# Side-chain swaps in a minibinder against a HutD-family protein

A phenylalanine, set between a proline and a serine in a loop, marks the binding site on this bacterial HutD-family protein. Its partner is an 87-residue minibinder.

Target sequence: MRYLQKSTYTSMPWKNGGGITTEIIVHPANASMADFDWRISMADVAQDGPFSIFPGIDRTLCILEGAGMSLSIDEREPVVLAMDSDPLPFAADVPVNAVLTGGSIVDLNVMSRRGHYAHRVERHRGALTVRSAASTMTIIFATDPVTVSSGSEIMHLQRRDSLLLERGAGFTAQAIEKDGRFFVVTFDQV

Starting binder: MSEEELEVVVPREDIANDSQEGGLILQARLDGNRYVFMLSQSPDSYLVYAYRIGKDGVETVYEDPIDEDDVTVTSEGDVIIRLKKKR

The two are predicted to dock like this:
């Protein structure tokens, strides 16, 4: 297990004052925005606007805090993404525009390089047990405090902490509060 | 100087802020092609990515760091980017 406390994340306030981007983890380590194979980040967003285009990247977006946003993705009808919405996967190499529906938000952003890795993002509540999966990389992101056990190791995550499991490891996650929530992000090489 | 250097002028109406990473998104049309330039924010510089967008998808055409001195904002609000030819 590799524990990632939120206090160790790299945060970059935007020069225009419109938000903050926080990188949770990137693979390979220290990869740039041009070079990553997969990346997990948060954004504190206080303004409407377009998304950058990332050639060959797939993305999944989740709302962690705030009313949400309306996303116009590649000329499709707008989709409203709110805190109770399922994680929304879409291509990161098409035009996207976001309009905040009710003030600032915080979102969770998961990206992977198409053809190198595929990812899934699942929101869970309460408890979850997952058996081992041979080559899957798993990151658990706590929206509420959660205890995670894997093998003989136990880790207690606070709000917005993350945990990187050993490749292929099974785990049991138990929120401290009965209805506490957490995300499970998986990456598989393709 | 005239070879190996590209100057791109982007009208202010074609400039936007990236709502996830906080950089600038600049659109230009050149020789019938649509280009998107992205100035990613970093602590020490701007990283510039340029893409050609066509029917067959997106092609990366430039990805090098630039100095702030190679980015000029005109009195009209347009942005001028000076790019060095990729070696």
């Amino acid at each position: 297990m590799r524990y990632l406390q939120k206090s160790t994340y790299t945060s970059m306030p935007w020069k225009n004052g419109g938000g903050i981007t926080t990188e949770i983890i990137v693979h390979p380590a220290n990869a740039s925005m041009a070079d990553f194979d997969w990346r997990i980040s948060m954004a504190d967003v206080a303004q409407d606007g377009p998304f950058s285009i990332f050639p060959g990247i797939d993305r999944t977006l989740c709302i962690l805090e705030g009313a949400g946003m309306s996303l116009s993705i590649d000329e499709r009808e707008p989709v409203v993404l709110a805190m109770d919405s399922d994680p929304l996967p879409f291509a990161a190499d098409v035009p996207v525009n976001a309009v905040l529906t009710g003030g600032s938000i915080v979102d969770l952003n998961v990206m992977s390089r198409r053809g190198h890795y595929a990812h899934r993002v699942e929101r869970h509540r309460g408890a979850l047990t997952v058996r081992s999966a041979a080559s899957t990389m798993t990151i658990i992101f706590a929206t509420d405090p959660v205890t995670v056990s894997s093998g003989s190791e136990i880790m207690h995550l606070q709000r917005r902490d993350s945990l990187l499991l050993e490749r292929g490891a099974g785990f049991t996650a138990q929120a401290i509060e009965k209805d506490g929530r957490f995300f499970v992000v998986t990456f598989d090489q393709v | 100087m005239s070879e190996e250097e590209l100057e791109v002028v982007v009208p202010r109406e074609d400039i936007a802020n990236d709502s996830q990473e906080g950089g600038l998104i600049l659109q230009a049309r050149l020789d019938g092609n649509r280009y998107v330039f992205m100035l990613s924010q970093s602590p020490d510089s701007y990283l510039v990515y340029a893409y050609r967008i066509g029917k067959d998808g997106v092609e990366t055409v430039y990805e090098d760091p630039i100095d702030e001195d190679d980015v000029t904002v005109t009195s009209e609000g347009d942005v001028i980017i000076r790019l060095k030819k990729k070696r």

All structures and outcomes described here come from computation, and none has been measured in the laboratory. Each trial alters the current lead, initially the starting binder, and is compared with it.

## Ile25Arg

The swap Ile25Arg decreases predicted affinity and is not kept. Ile25, on the binder's third strand, rests against target Pro50, Phe51 and Ser52. With arginine the binder cannot be placed reliably, perhaps because a long, charged side chain suits this largely nonpolar patch poorly.

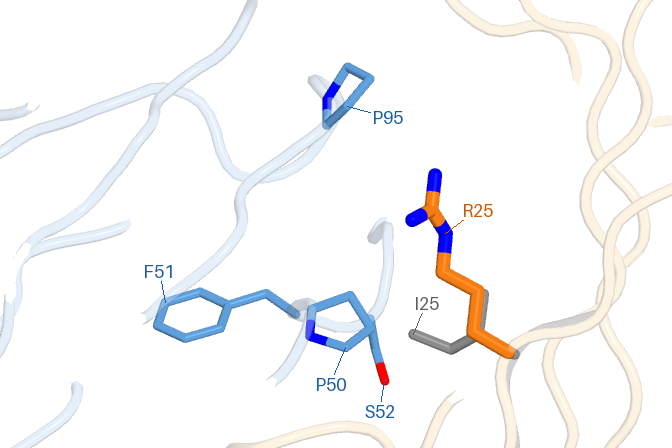
Ile25Arg beside target Pro50, Phe51 and Ser52, with the old side chain gray, the new one orange and target residues blue. The close-ups each come from a single predicted structure, whose polar contacts are dashed; the description keeps to bonds found in a majority of the models.

## Gln20Trp + Glu21Gln + Gly22Leu

Predicted affinity decreases with Gln20Trp + Glu21Gln + Gly22Leu. In the current lead, loop residue Gln20 hydrogen-bonds to target Asp107 and lies against Phe51, Glu21 forms a salt bridge with target Arg39, and Gly22 grazes target Trp14. The discarded variant has no dependable pose, and either added bulk or lost charge could be responsible.

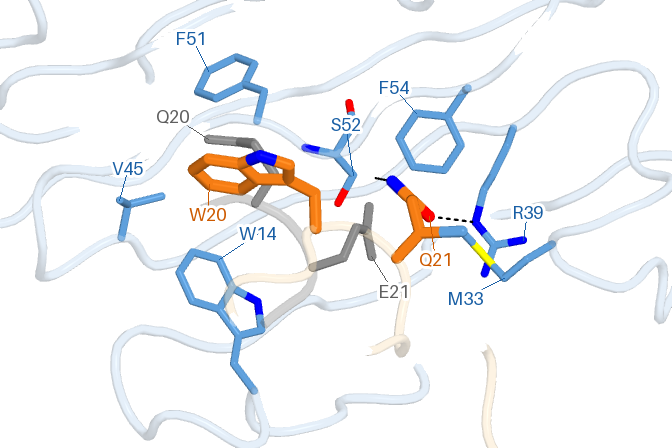
Gln20Trp and Glu21Gln with target Trp14, Met33, Arg39 and Phe51.

## Glu21Trp + Met38Arg + Tyr51Ile

Glu21Trp + Met38Arg + Tyr51Ile also decreases predicted affinity and is dropped. It removes the carboxylate facing target Arg39 and replaces strand residues that cover target Ser52, Ile53 and Pro55. The resulting complex is uncertain, and no single swap can be blamed.

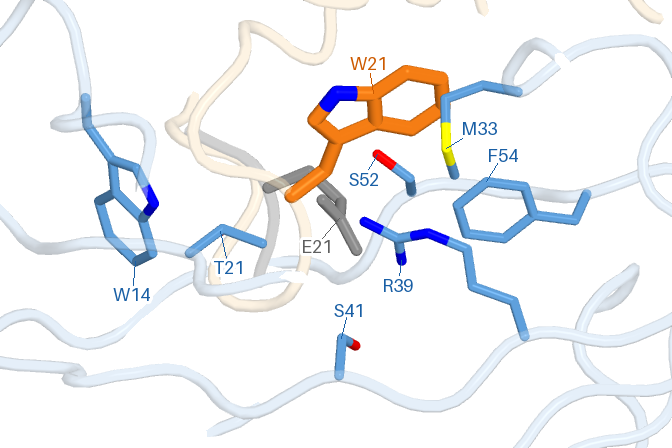
Glu21Trp with target Met33, Arg39 and Phe54.

## Glu21Asp

With Glu21Asp alone, predicted affinity decreases, so glutamate stays. Aspartate keeps the charge but is one methylene shorter, and no clear binding mode emerges. Glutamate's reach plausibly matters for pairing with target Arg39 while leaning on Met33.

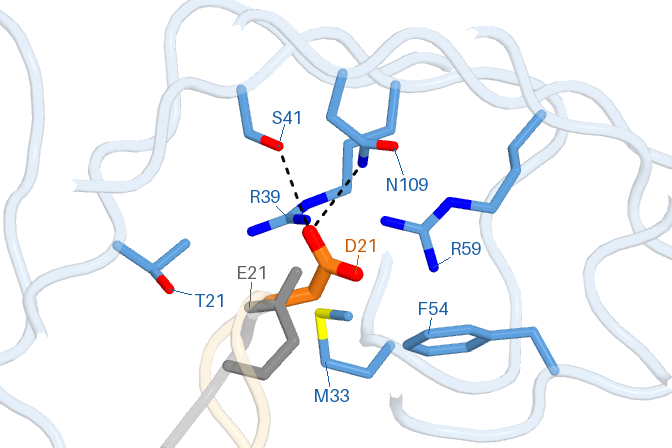
Glu21Asp with target Met33, Arg39 and Arg59.

## Met38Gln

Met38Gln increases predicted affinity and enters the current lead. Like methionine, glutamine on the fourth strand lies against target Ser52 and Ile53, but it also hydrogen-bonds to the Ile53 backbone. The gain probably comes from adding this bond without giving up packing.

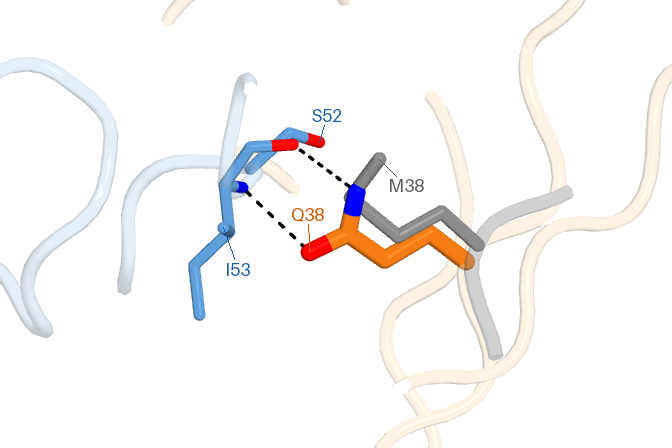
Met38Gln with target Ser52 and Ile53.

## Asp18Tyr

A large decrease in predicted affinity follows Asp18Tyr, which is rejected. Asp18, on the second strand, sits against target Ser52 and hydrogen-bonds to it. The variant cannot be positioned with confidence, suggesting that a bulky ring cannot replace this compact polar contact.

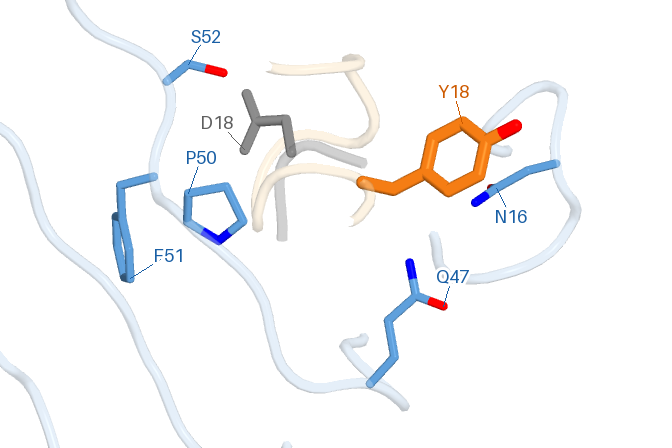
Asp18Tyr with target Pro50, Phe51 and Ser52.

## Glu63Trp

Glu63Trp leaves predicted affinity essentially unchanged and is not adopted. Glutamate on the sixth strand only brushes target Ala34, and tryptophan finds no lasting contact despite its size.

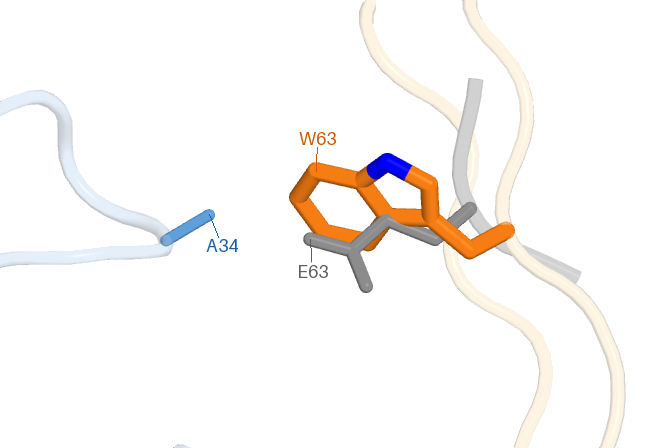
Glu63Trp with target Ala34.

## Gln38Asn

Predicted affinity decreases with Gln38Asn, and glutamine is retained. The shorter amide still bonds to the backbone of target Ile53 but no longer packs against that residue. Binder Tyr49 gains contact with target Pro55, and binder Tyr51 bonds to the same Ile53 backbone, apparently without compensating. Length seems to count at position 38 alongside hydrogen bonding.

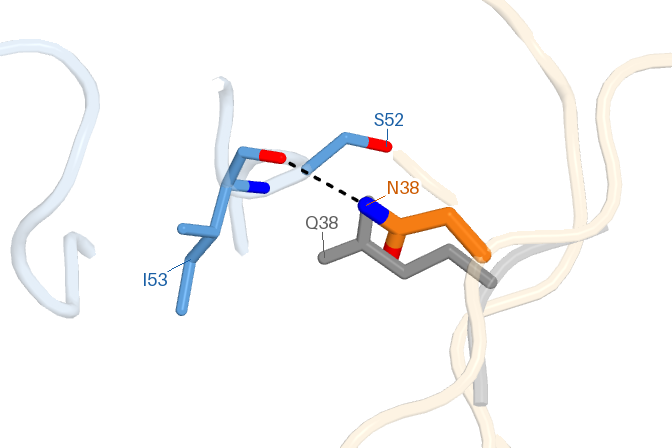
Gln38Asn with target Ser52 and Ile53.

## Val9Thr

Val9Thr makes little difference to predicted affinity and is set aside. Neither side chain at this first-strand position engages the target consistently.

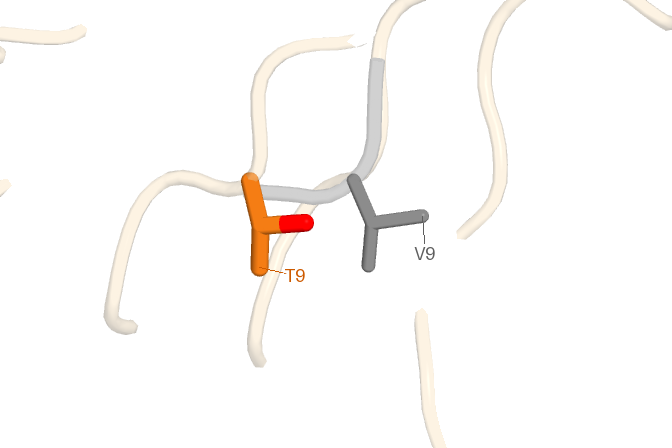
Val9Thr, with no target residue near enough to draw.

## Ser19Gly

Predicted affinity holds about level with Ser19Gly, so the current lead stands. Glycine gives up this loop serine's packing against target Gly49 and its side-chain hydrogen bonds to the Gly49 and Pro50 backbone. The main-chain bond to Pro50 survives, and the hydroxyl appears to contribute little overall.

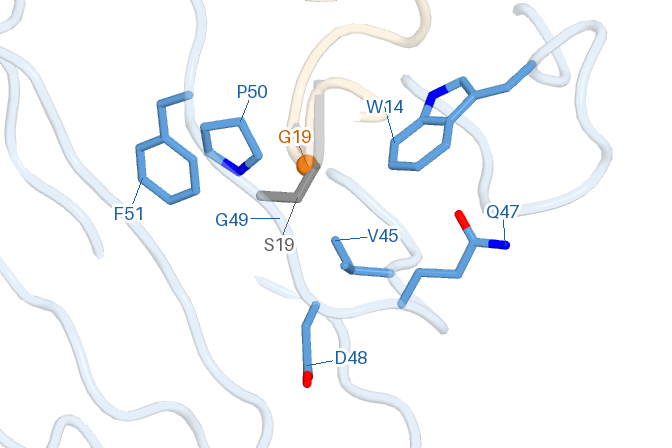
Ser19Gly with target Gly49, Pro50 and Phe51.

## Ser19Ile

With Ser19Ile, predicted affinity increases, and the swap is carried forward. Isoleucine preserves the main-chain bond to target Pro50 and nestles against Gly49, Phe51 and Met69, although binder Tyr49 loses its packing on target Ala34. A branched hydrocarbon likely buries nonpolar surface that neither serine nor glycine can cover.

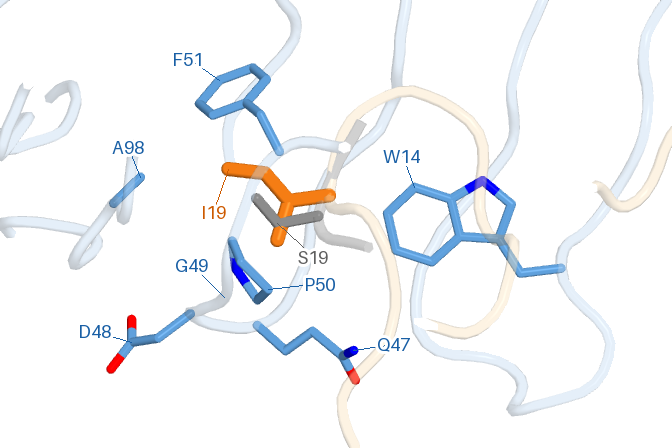
Ser19Ile with target Gly49, Pro50 and Phe51.

## Asn17Met + Tyr49Met + Thr72Glu

Together, Asn17Met + Tyr49Met + Thr72Glu increase predicted affinity and join the current lead. On the second strand, Met17 gives up a hydrogen bond to target Asn16 but contacts both Asn16 and Trp14. On the fifth, Met49 settles against target Met33 and Ala34, where tyrosine only skimmed Ala34. Binder position 72 stays clear of the target.

Elsewhere, binder Glu63 gains contact with target Ala34, binder Ile25 loses target Phe51, and binder Ile53 loses target Pro95. Flexible, nonpolar methionines may fit these surfaces better, but no swap is tested alone.

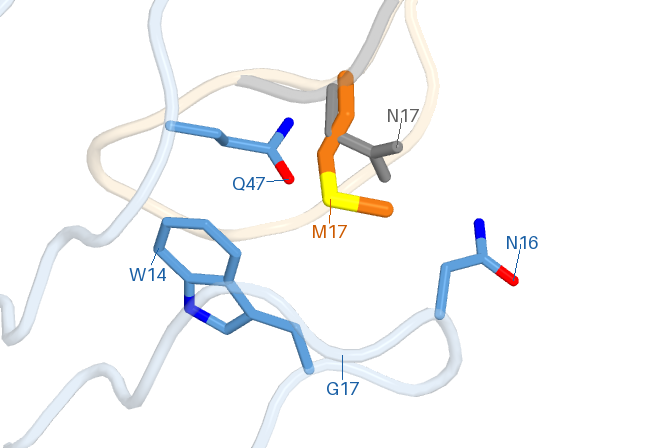
Asn17Met with target Trp14 and Asn16.

## Tyr46Glu

Tyr46Glu sharply decreases predicted affinity and is discarded. Tyr46, on the fifth strand, makes only glancing contact with target Lys15, and glutamate finds no steady partner. The binder shifts: its Asp14 now hydrogen-bonds to target Ser32, Met33 and Ala34, while its Ala16 leaves target Pro50 and its Met17 leaves target Trp14 and Asn16. That lost packing may account for the penalty, but tyrosine's light contact does not explain the shift.

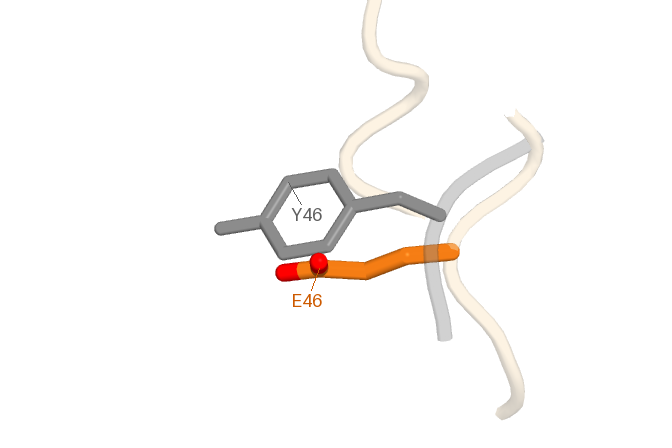
Tyr46Glu, with the old binder laid onto the new pose and no target residue near enough to draw.

## Gly23Ile + Val73Glu

Predicted affinity increases with Gly23Ile + Val73Glu, and both swaps are kept. Ile23, on the third strand, reaches target Phe54, where glycine offered no stable contact. Binder position 73 remains off the interface, and binder Glu68 loses its salt bridge to target Lys15. Covering the aromatic ring is a plausible source of the gain, though the swaps' effects cannot be separated.

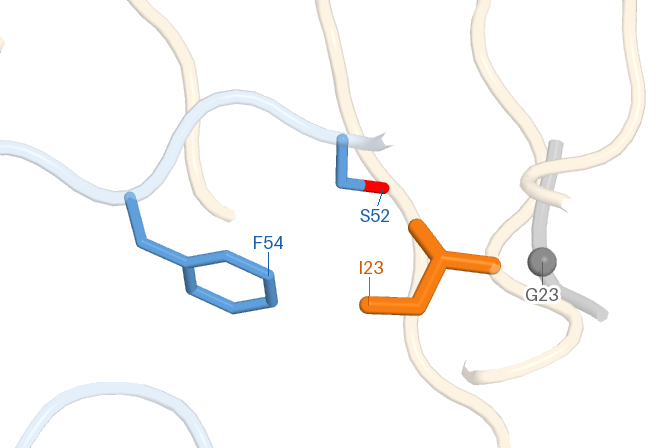
Gly23Ile with target Ser52 and Phe54.

## Tyr51His

After Tyr51His, predicted affinity is much the same, and tyrosine stays. Histidine on the fifth strand keeps the contact with target Pro55, adds packing against Ile53 and bonds to its backbone. The contacts do not explain why this brings no benefit.

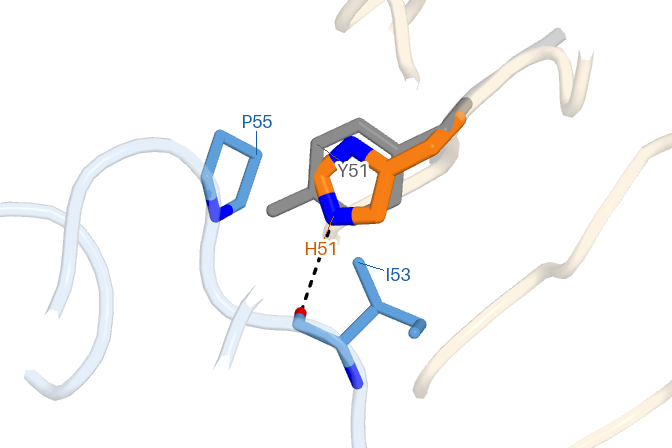
Tyr51His with target Ile53 and Pro55.

## The resulting design

The best design carries Asn17Met + Ser19Ile + Gly23Ile + Met38Gln + Tyr49Met + Thr72Glu + Val73Glu. Its predicted affinity increases greatly over the start, and its interface is modelled with confidence.

Final binder: MSEEELEVVVPREDIAMDIQEGILILQARLDGNRYVFQLSQSPDSYLVMAYRIGKDGVETVYEDPIDEDDVEETSEGDVIIRLKKKR

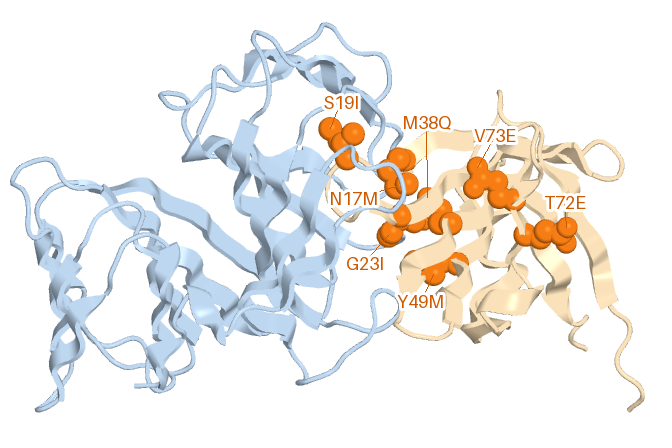
The whole final complex, with the target pale blue, the binder pale orange and side chains that differ from the start as orange spheres.

## What this target wants from a binder

The predictions favor keeping a polar core in binder residues 18 to 21. In the final model, Asp18 bonds to target Ser52, Gln20 to target Thr21, Ser41 and Asp107, and Glu21 pairs with target Arg39. At binder position 38 they favor glutamine, which both packs against target Ile53 and bonds to its backbone.

Among these polar contacts, the predictions favor nonpolar side chains. The clearest case is Ile19, which finally lies against target Val45, Gly49 and Phe51, with binder Ile25 resting on the neighboring Pro50. Met17 against target Trp14, Ile23 against target Phe54 and Met49 against target Met33 and Ala34 fit the same pattern, though their support comes only from combined swaps.

The predictions disfavor tyrosine at binder position 18 and glutamate in place of Tyr46 most strongly, followed by arginine at 25 and shorter side chains at 21 or 38. The single swaps at 9, 51 and 63 are about neutral, so neither extra bulk nor extra contacts guarantee an increase in predicted affinity.